User: The target is small ribosomal subunit protein bS6 from Candidatus Gottesmanbacteria.

Target sequence: MRTYELMLIVRPEVSFTEKSAEEMIHTFVGAGEARVTSVTVWGKRPLAYPINKLTEGFYVVATLTSPALRSSDLEARAASDTNIVRFLLTLKA

Starting nanobody, numbered sequentially along the chain: QVQLAESGGGLVQAGGSLRLSCAASGRTLSITFMGWFRQAPGKERDFVAGIRWSDGKTYYADSVKGRFTITRDNYKNTLYLQMDSLKPEDTAVYYCKGAFKDLRDPFYELVWGQGTLVTVSS

Modelled complex:
């Protein structure tokens, strides 16, 4: 089992509670062997550079455990989503 | 920055065809996925079709399957949507969307084009 960190940055006009952020993360990760162990809402923060004229995003960070998870496993989900503007999957351990 | 430019929209009679194009520029980023969405008046943007850039696997919404064909040109970084047997309910603004990865930056960027209007008259 390996530990991953997932950062999602979504359009800032989408309002999330901690509960709705957790639901979004579970939907994004989907069914399979990956498990969401924590979700933290960082809230609205500046983007390092504009994306489609957005200067801010809503940041949500999750910790996941999985035998194996690759960014490519998440690409189609991210591409089909209308709210996500950036994501980053990092192996922690 | 990656930019997406759509073209090919217009007015067409029901049963007709259109071909949409979407060119990606800003070539420091690798394309990982591209697709088309559409937004009819008063509705949210809905997925239409997508293609995974690495192996060319295609994805279609049920409402367009068999009528629309998504293709790509790796050398031009261009996405195409061939729309055949068009119906009035296909009337919408069609948006190109792409997922891009910098070779040196682990972030994935999800970028939209400006949209191109397709109107299908009865």
């Amino acid at each position: 089992m390996r530990t991953y960190e997932l950062m999602l940055i979504v359009r800032p006009e989408v309002s999330f509670t901690e509960k709705s952020a957790e639901e979004m993360i579970h939907t994004f990760v989907g069914a399979g062997e990956a498990r969401v162990t924590s979700v933290t809402v960082w809230g609205k923060r500046p983007l390092a550079y504009p994306i489609n004229k957005l200067t801010e995003g809503f940041y949500v960070v999750a910790t996941l455990t999985s035998p194996a998870l690759r960014s490519s496993d998440l690409e189609a989900r991210a591409a089909s989503d209308t709210n996500i503007v950036r994501f980053l999957l990092t192996l922690k351990a | 920055q990656v930019q997406l430019a759509e073209s090919g929209g217009g007015l067409v009679q029901a049963g007709g065809s259109l071909r949409l194009s979407c060119a990606a520029s800003g070539r420091t980023l690798s394309i990982t996925f591209m697709g088309w969405f559409r937004q009819a008046p008063g509705k949210e943007r809905d997925f239409v079709a997508g293609i995974r850039w690495s192996d060319g696997k295609t994805y279609y919404a049920d409402s367009v399957k068999g009528r629309f064909t998504i293709t790509r040109d790796n050398y031009k970084n261009t996405l195409y949507l061939q729309m055949d047997s068009l119906k009035p309910e296909d009337t919408a603004v069609y948006y190109c969307k792409g997922a891009f990865k910098d070779l040196r930056d682990p972030f994935y960027e999800l970028v939209w084009g400006q949209g191109t209007l397709v109107t299908v008259s009865s």

Model: All structures and effects here are computed from predicted complexes, not measured.

User: What does E109D do in the first round?

Model: It is predicted to improve binding greatly. The binder's Glu109, in CDR3, hydrogen-bonds to and rests against the target's Tyr49. Aspartate keeps both contacts, adds packing with Ile51 and Arg86, and forms a salt bridge to that arginine. The backbone of the binder's Leu110 also gains a hydrogen bond to the target's Asn52. The shorter side chain probably places the same charge better. This becomes the parent sequence.

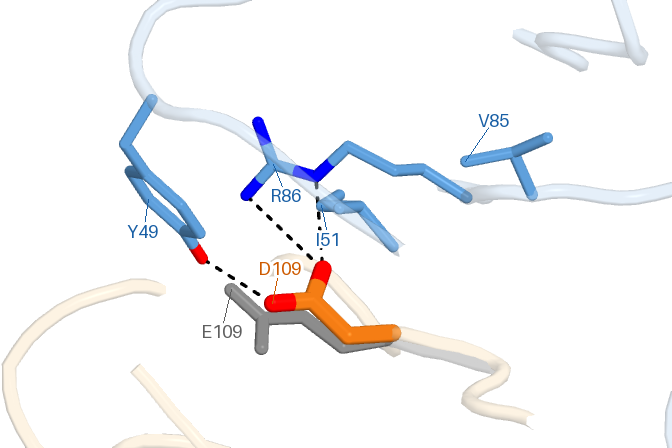
E109D beside Tyr49, Ile51, Val85 and Arg86, with the old side chain gray, the new one orange and target residues blue. Only one of the repeated predictions is pictured each time, with dashes for its possible hydrogen bonds; the text goes by what most predictions agree on, which may be fewer bonds.

User: How about D105N, also in CDR3?

Model: Computed binding stays about level. The binder's Asp105 has a salt bridge to the target's Arg86, while neutral asparagine only grazes Tyr49, and the binder's Val111 picks up the target's Ile51. That bridge seems dispensable, perhaps because Asp109 already pairs with the arginine. The parent sequence stays.

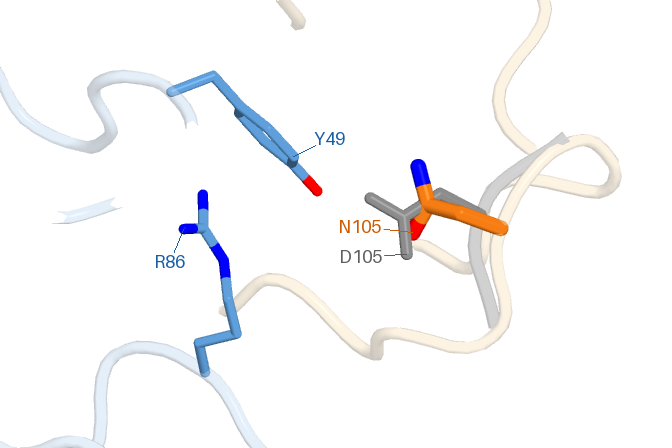
D105N with the target's Tyr49 and Arg86.

User: And A99V?

Model: This swap is computed to be favorable. Ala99 in CDR3 has no lasting contact, whereas valine reaches Ala78 in a target helix, though the binder's Lys97 stops packing against Ala79. The extra methyl groups plausibly fill space over this small nonpolar residue. Val99 joins the parent sequence.

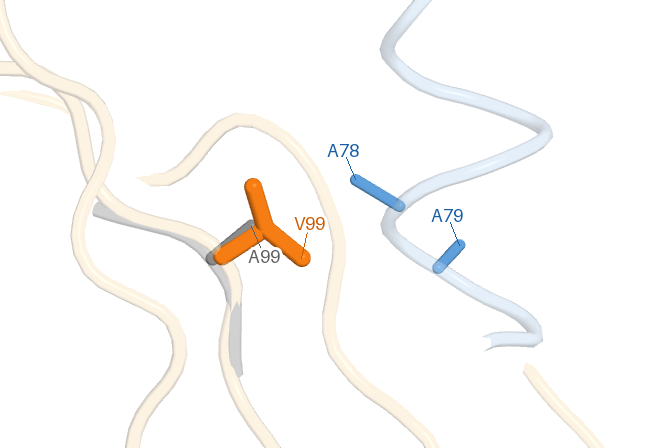
A99V with the target's Ala78 and Ala79.

User: What happens with D105T?

Model: Predicted binding hardly moves. Threonine trades the salt bridge with the target's Arg86 for a hydrogen bond and packing with Tyr49. The binder's Asp109 gains contact with Ile51, but its Gln1 leaves Tyr49, and its Leu110 and Trp112 lose contacts with Asn52. Gains and losses may cancel, and Asp105 is kept.

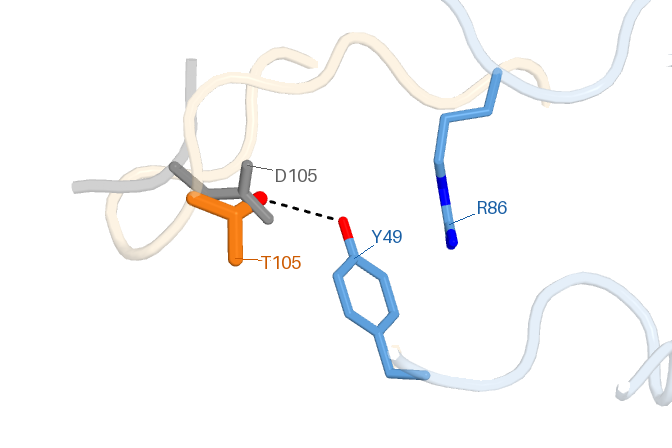
D105T with the target's Tyr49 and Arg86.

User: What about L110G?

Model: Computed binding goes down sharply. Leu110 in CDR3 lies against the target's Ala78, Ile84, Val85 and Phe87, while its backbone hydrogen-bonds to Asn52 and to the backbone of Val85. With glycine, the prediction finds no reliable placement for the binder, so new contacts cannot be read. Losing a hydrophobic anchor is the likely cause. Leucine stays.

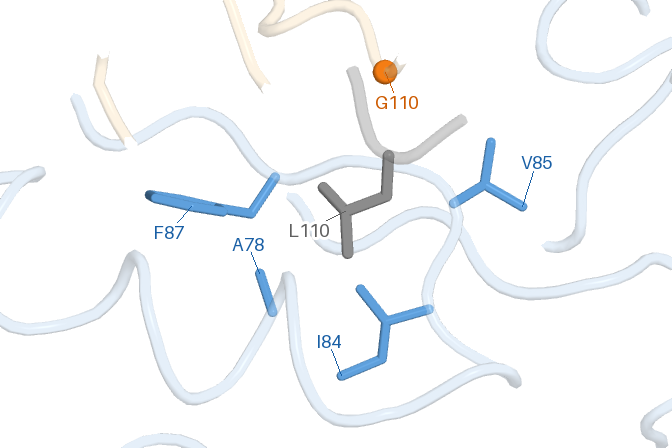
L110G with the target's Ala78, Ile84, Val85 and Phe87.

User: How does P106G fare?

Model: The design is predicted to bind better. Pro106 in CDR3 sits against the target's Leu88, and glycine only brushes Phe87 and Leu88. The binder's Tyr108 gains a hydrogen bond to the target's Ser71, while its Leu110 and Trp112 lose contacts with Asn52. The contacts alone don't clearly explain the gain, but a more flexible backbone may let the loop settle. Gly106 is carried forward.

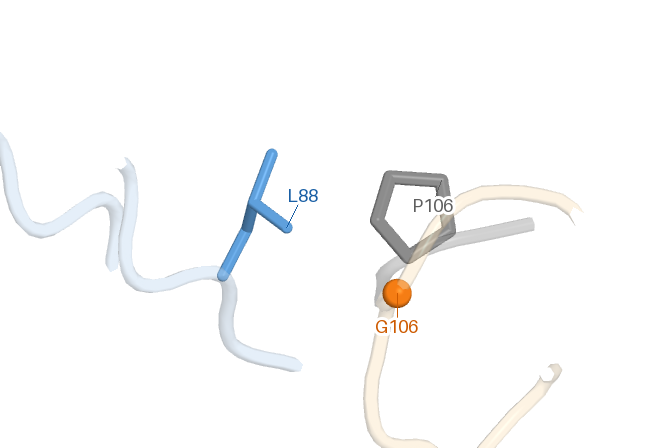
P106G with the target's Leu88.

User: What does D102N change?

Model: It is computed to be roughly neutral. Asp102 in CDR3 makes no consistent contact, and asparagine adds a hydrogen bond to the target's Tyr49. Such a bond may do little more than replace one to water. The swap is not kept.

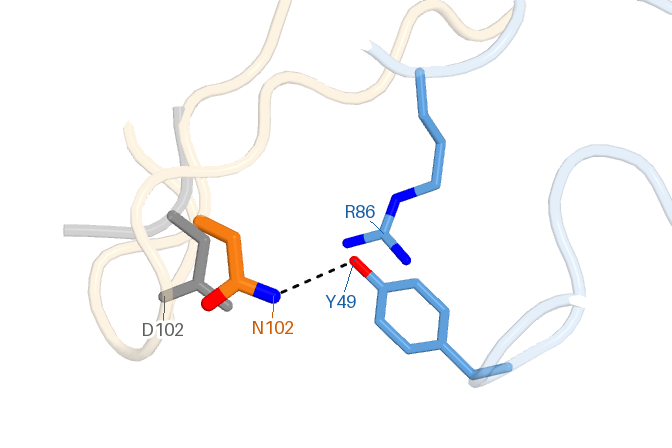
D102N with the target's Tyr49 and Arg86.

User: And L110G, now that Gly106 is present?

Model: It is predicted to impair binding, though less severely than before. Glycine keeps the backbone pairing with the target's Val85 and adds a backbone hydrogen bond to Asn52, but leucine's packing with Ala78, Ile84, Val85 and Phe87 disappears. The binder's Tyr108 also loses its bond to Ser71. New contacts from the binder's Lys97, Asp102 and Asp105, to Ala79, Tyr49 and Arg86 respectively, don't compensate. Backbone bonds apparently cannot replace the hydrophobic side chain, so Leu110 remains.

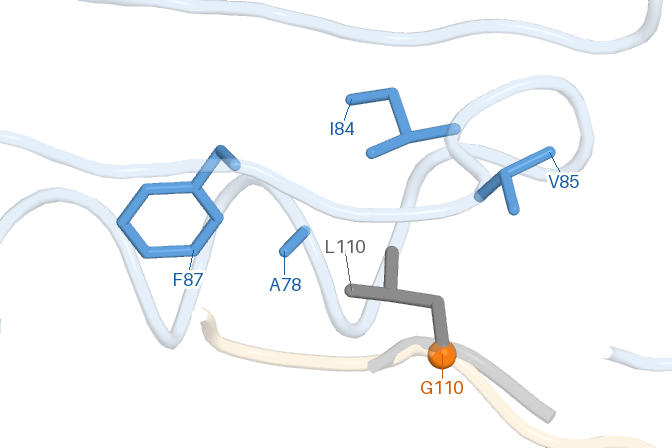
L110G in the Gly106 design, with the target's Ala78, Ile84, Val85 and Phe87.

User: What about D105T on this parent sequence?

Model: There is no clear change in computed binding. The binder's Asp105 now only skims the target's Arg86 and Leu88, and threonine skims just Leu88. With so little contact there seems little to gain or lose, and the parent sequence stands.

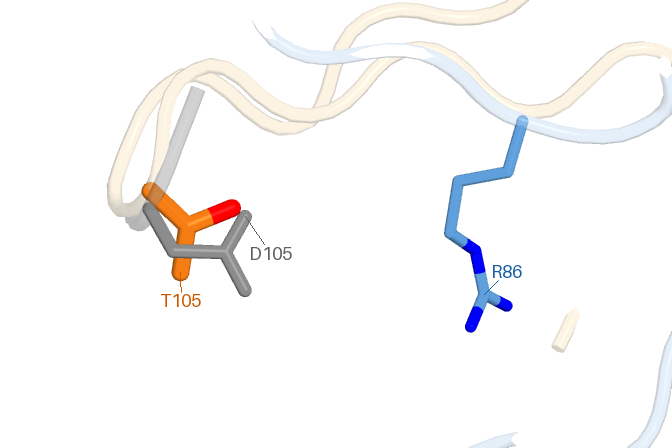
D105T with the target's Arg86.

User: What does F33V do in CDR1?

Model: The design is predicted to bind about equally well. The binder's Phe33 rests on the target's Ala79, and valine touches both Ala79 and Glu75. A smaller nonpolar group seems sufficient against this helix, but offers no advantage, so Phe33 stays.

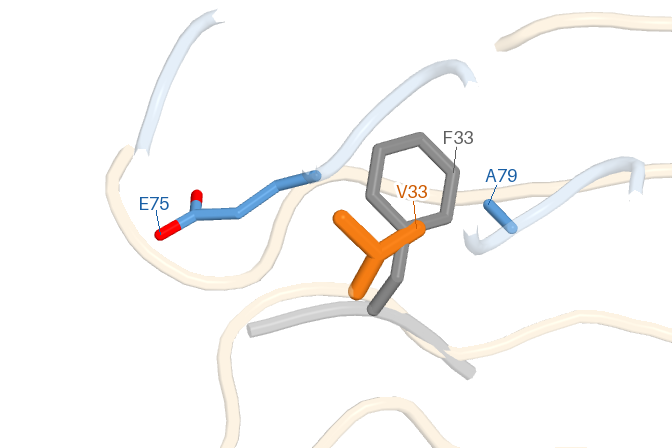
F33V with the target's Glu75 and Ala79.

User: And K97V?

Model: This swap is computed to be strongly unfavorable. Lys97, at the base of CDR3, hydrogen-bonds to the backbone of the target's Ala78, Ala79 and Asp81, where a helix ends. Valine merely packs against Ala79. Lysine's positive tip suits the carbonyl oxygens exposed at a helix end, and losing it probably unsettles the interface.

Elsewhere, the binder's Val99 leaves Ala78, its Tyr108 loses the Ser71 bond, and its Phe37 shifts from Thr82 to Ala79. New contacts from its Thr32 to Glu75 and its Arg45 to Thr82 don't make up the difference. Lys97 is retained.

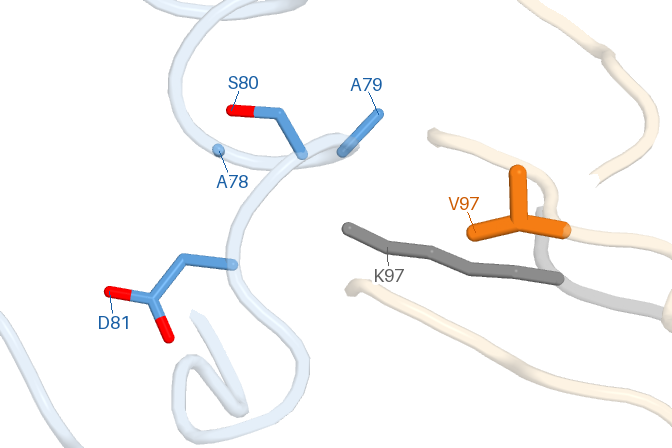
K97V with the target's Ala78, Ala79, Ser80 and Asp81.

User: How about K57S in CDR2?

Model: It leaves predicted binding essentially unchanged. Neither lysine nor serine at this binder position keeps any contact with the target, which likely explains the indifference. It is not adopted.

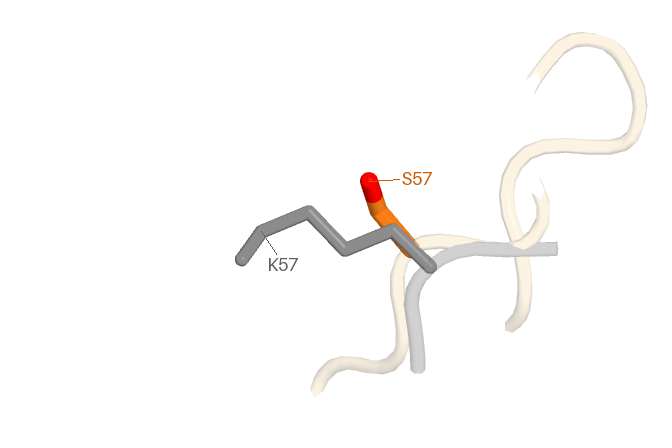
K57S, with no target residue close enough to be drawn.

User: What comes of F107M?

Model: Computed binding holds steady. Phe107 in CDR3 lies against Arg86 and Leu88 on a target strand. Methionine keeps both and also reaches Met7. The surface appears to accept either a ring or a flexible hydrophobic chain. Phe107 stays in the parent sequence.

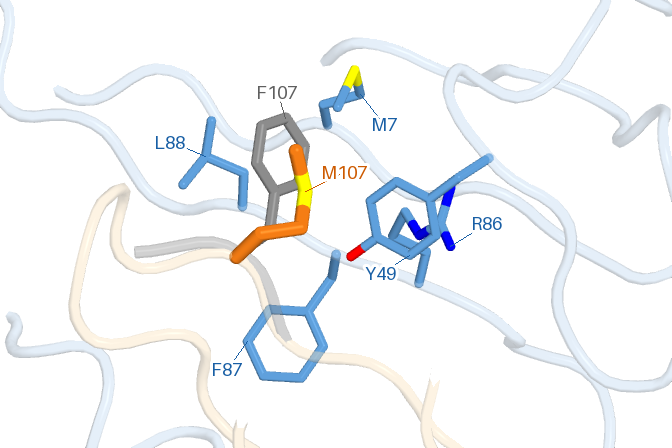
F107M with the target's Met7, Tyr49, Arg86, Phe87 and Leu88.

User: And D109V?

Model: The design is predicted to bind worse. The binder's Asp109 hydrogen-bonds to the target's Tyr49, packs with Tyr49 and Ile51, and forms the salt bridge to Arg86. Valine keeps only the Ile51 contact. Together with the glutamate result, this suggests the site needs both a carboxylate and the right reach. Asp109 remains.

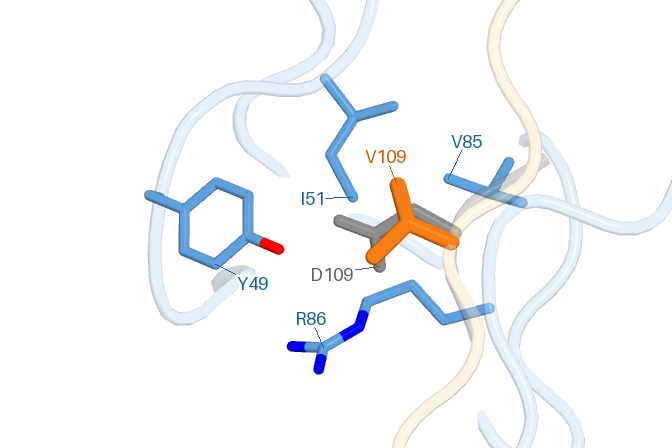
D109V with the target's Tyr49, Ile51, Val85 and Arg86.

User: What does Y108D do?

Model: It is predicted to impair binding. Tyr108 in CDR3 hydrogen-bonds to the target's Ser71 and Glu75, packs against both and Phe87, and pairs with the Phe87 backbone. Aspartate keeps that pairing and still touches Glu75 and Phe87, but loses both side-chain hydrogen bonds and puts a negative charge near Glu75.

The binder's Val99 also leaves Ala78, while its Lys97, Asp109 and Leu110 gain contacts with Ala79, Arg86 and Asn52 respectively. The missing ring and hydroxyl probably matter, and repulsion may add to the cost. Tyrosine is kept.

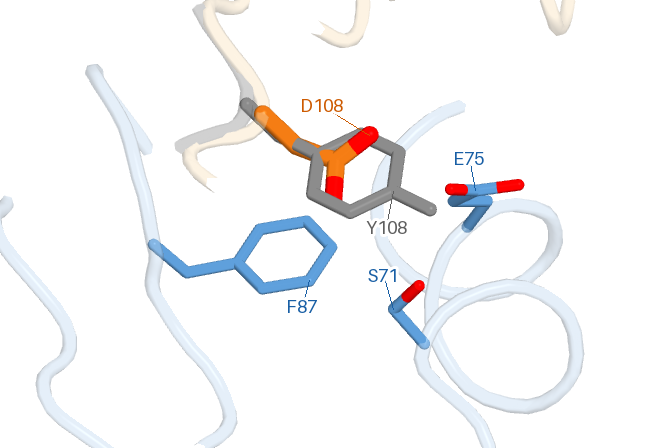
Y108D with the target's Ser71, Glu75 and Phe87.

User: And the uncharged Y108N?

Model: Computed binding goes down here too. Asparagine keeps the packing and backbone pairing with the target's Phe87 but reaches neither Ser71 nor Glu75. Again the binder's Val99 leaves Ala78 and its Leu110 bonds to Asn52. Since a neutral residue also loses ground, repulsion alone is unlikely to explain the aspartate result. Tyrosine's length and hydroxyl seem to be what this spot needs, and it stays.

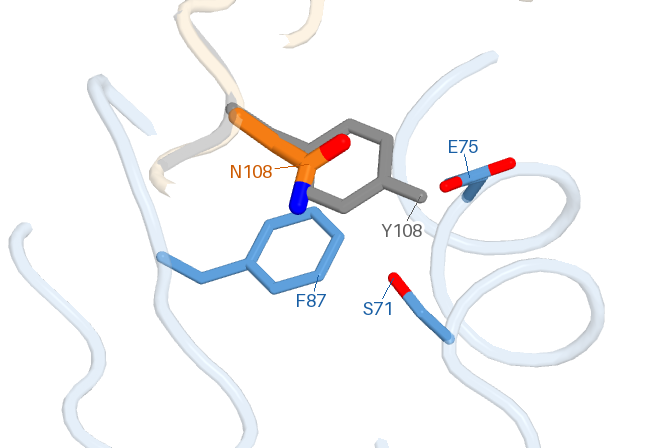
Y108N with the target's Ser71, Glu75 and Phe87.

User: Which design is best overall?

Model: The one carrying A99V+P106G+E109D, which is predicted to bind far better than the starting nanobody and has a confidently modelled interface.

Final sequence: QVQLAESGGGLVQAGGSLRLSCAASGRTLSITFMGWFRQAPGKERDFVAGIRWSDGKTYYADSVKGRFTITRDNYKNTLYLQMDSLKPEDTAVYYCKGVFKDLRDGFYDLVWGQGTLVTVSS

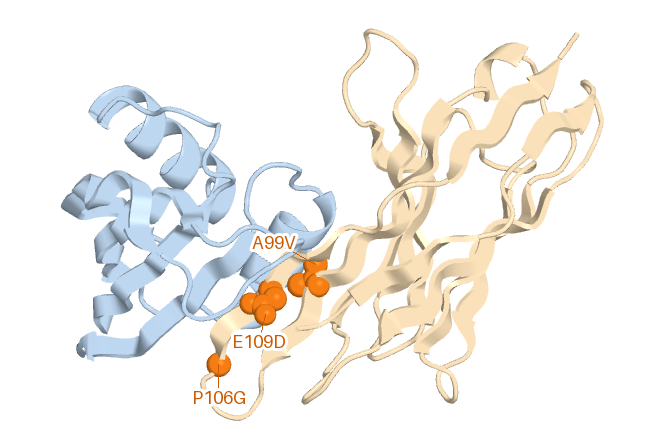
The whole final complex, with the target pale blue, the binder pale orange and the side chains that differ from the start as orange spheres.

User: What does this target want from a binder?

Model: The predictions favor a CDR3 that pairs with the target's strand at Val85 and Phe87, through the backbone of binder residues 110 and 108. On the binder, they favor tyrosine at 108 to reach Ser71 and Glu75, a short acid at 109 for Tyr49 and Arg86, and a sizeable hydrophobic group such as leucine at 110. Lysine at 97 suits the helix end, valine at 99 covers Ala78 and Ala79, and glycine is preferred to proline at 106.

Binder positions 33, 57, 102, 105 and 107 tolerate the swaps tried. The binder's Thr32, Phe37 and Trp112 also touch the target but are untested. The predictions argue against removing the charge at 97 or 109, shrinking 108 to a short polar residue, or stripping the side chain from 110.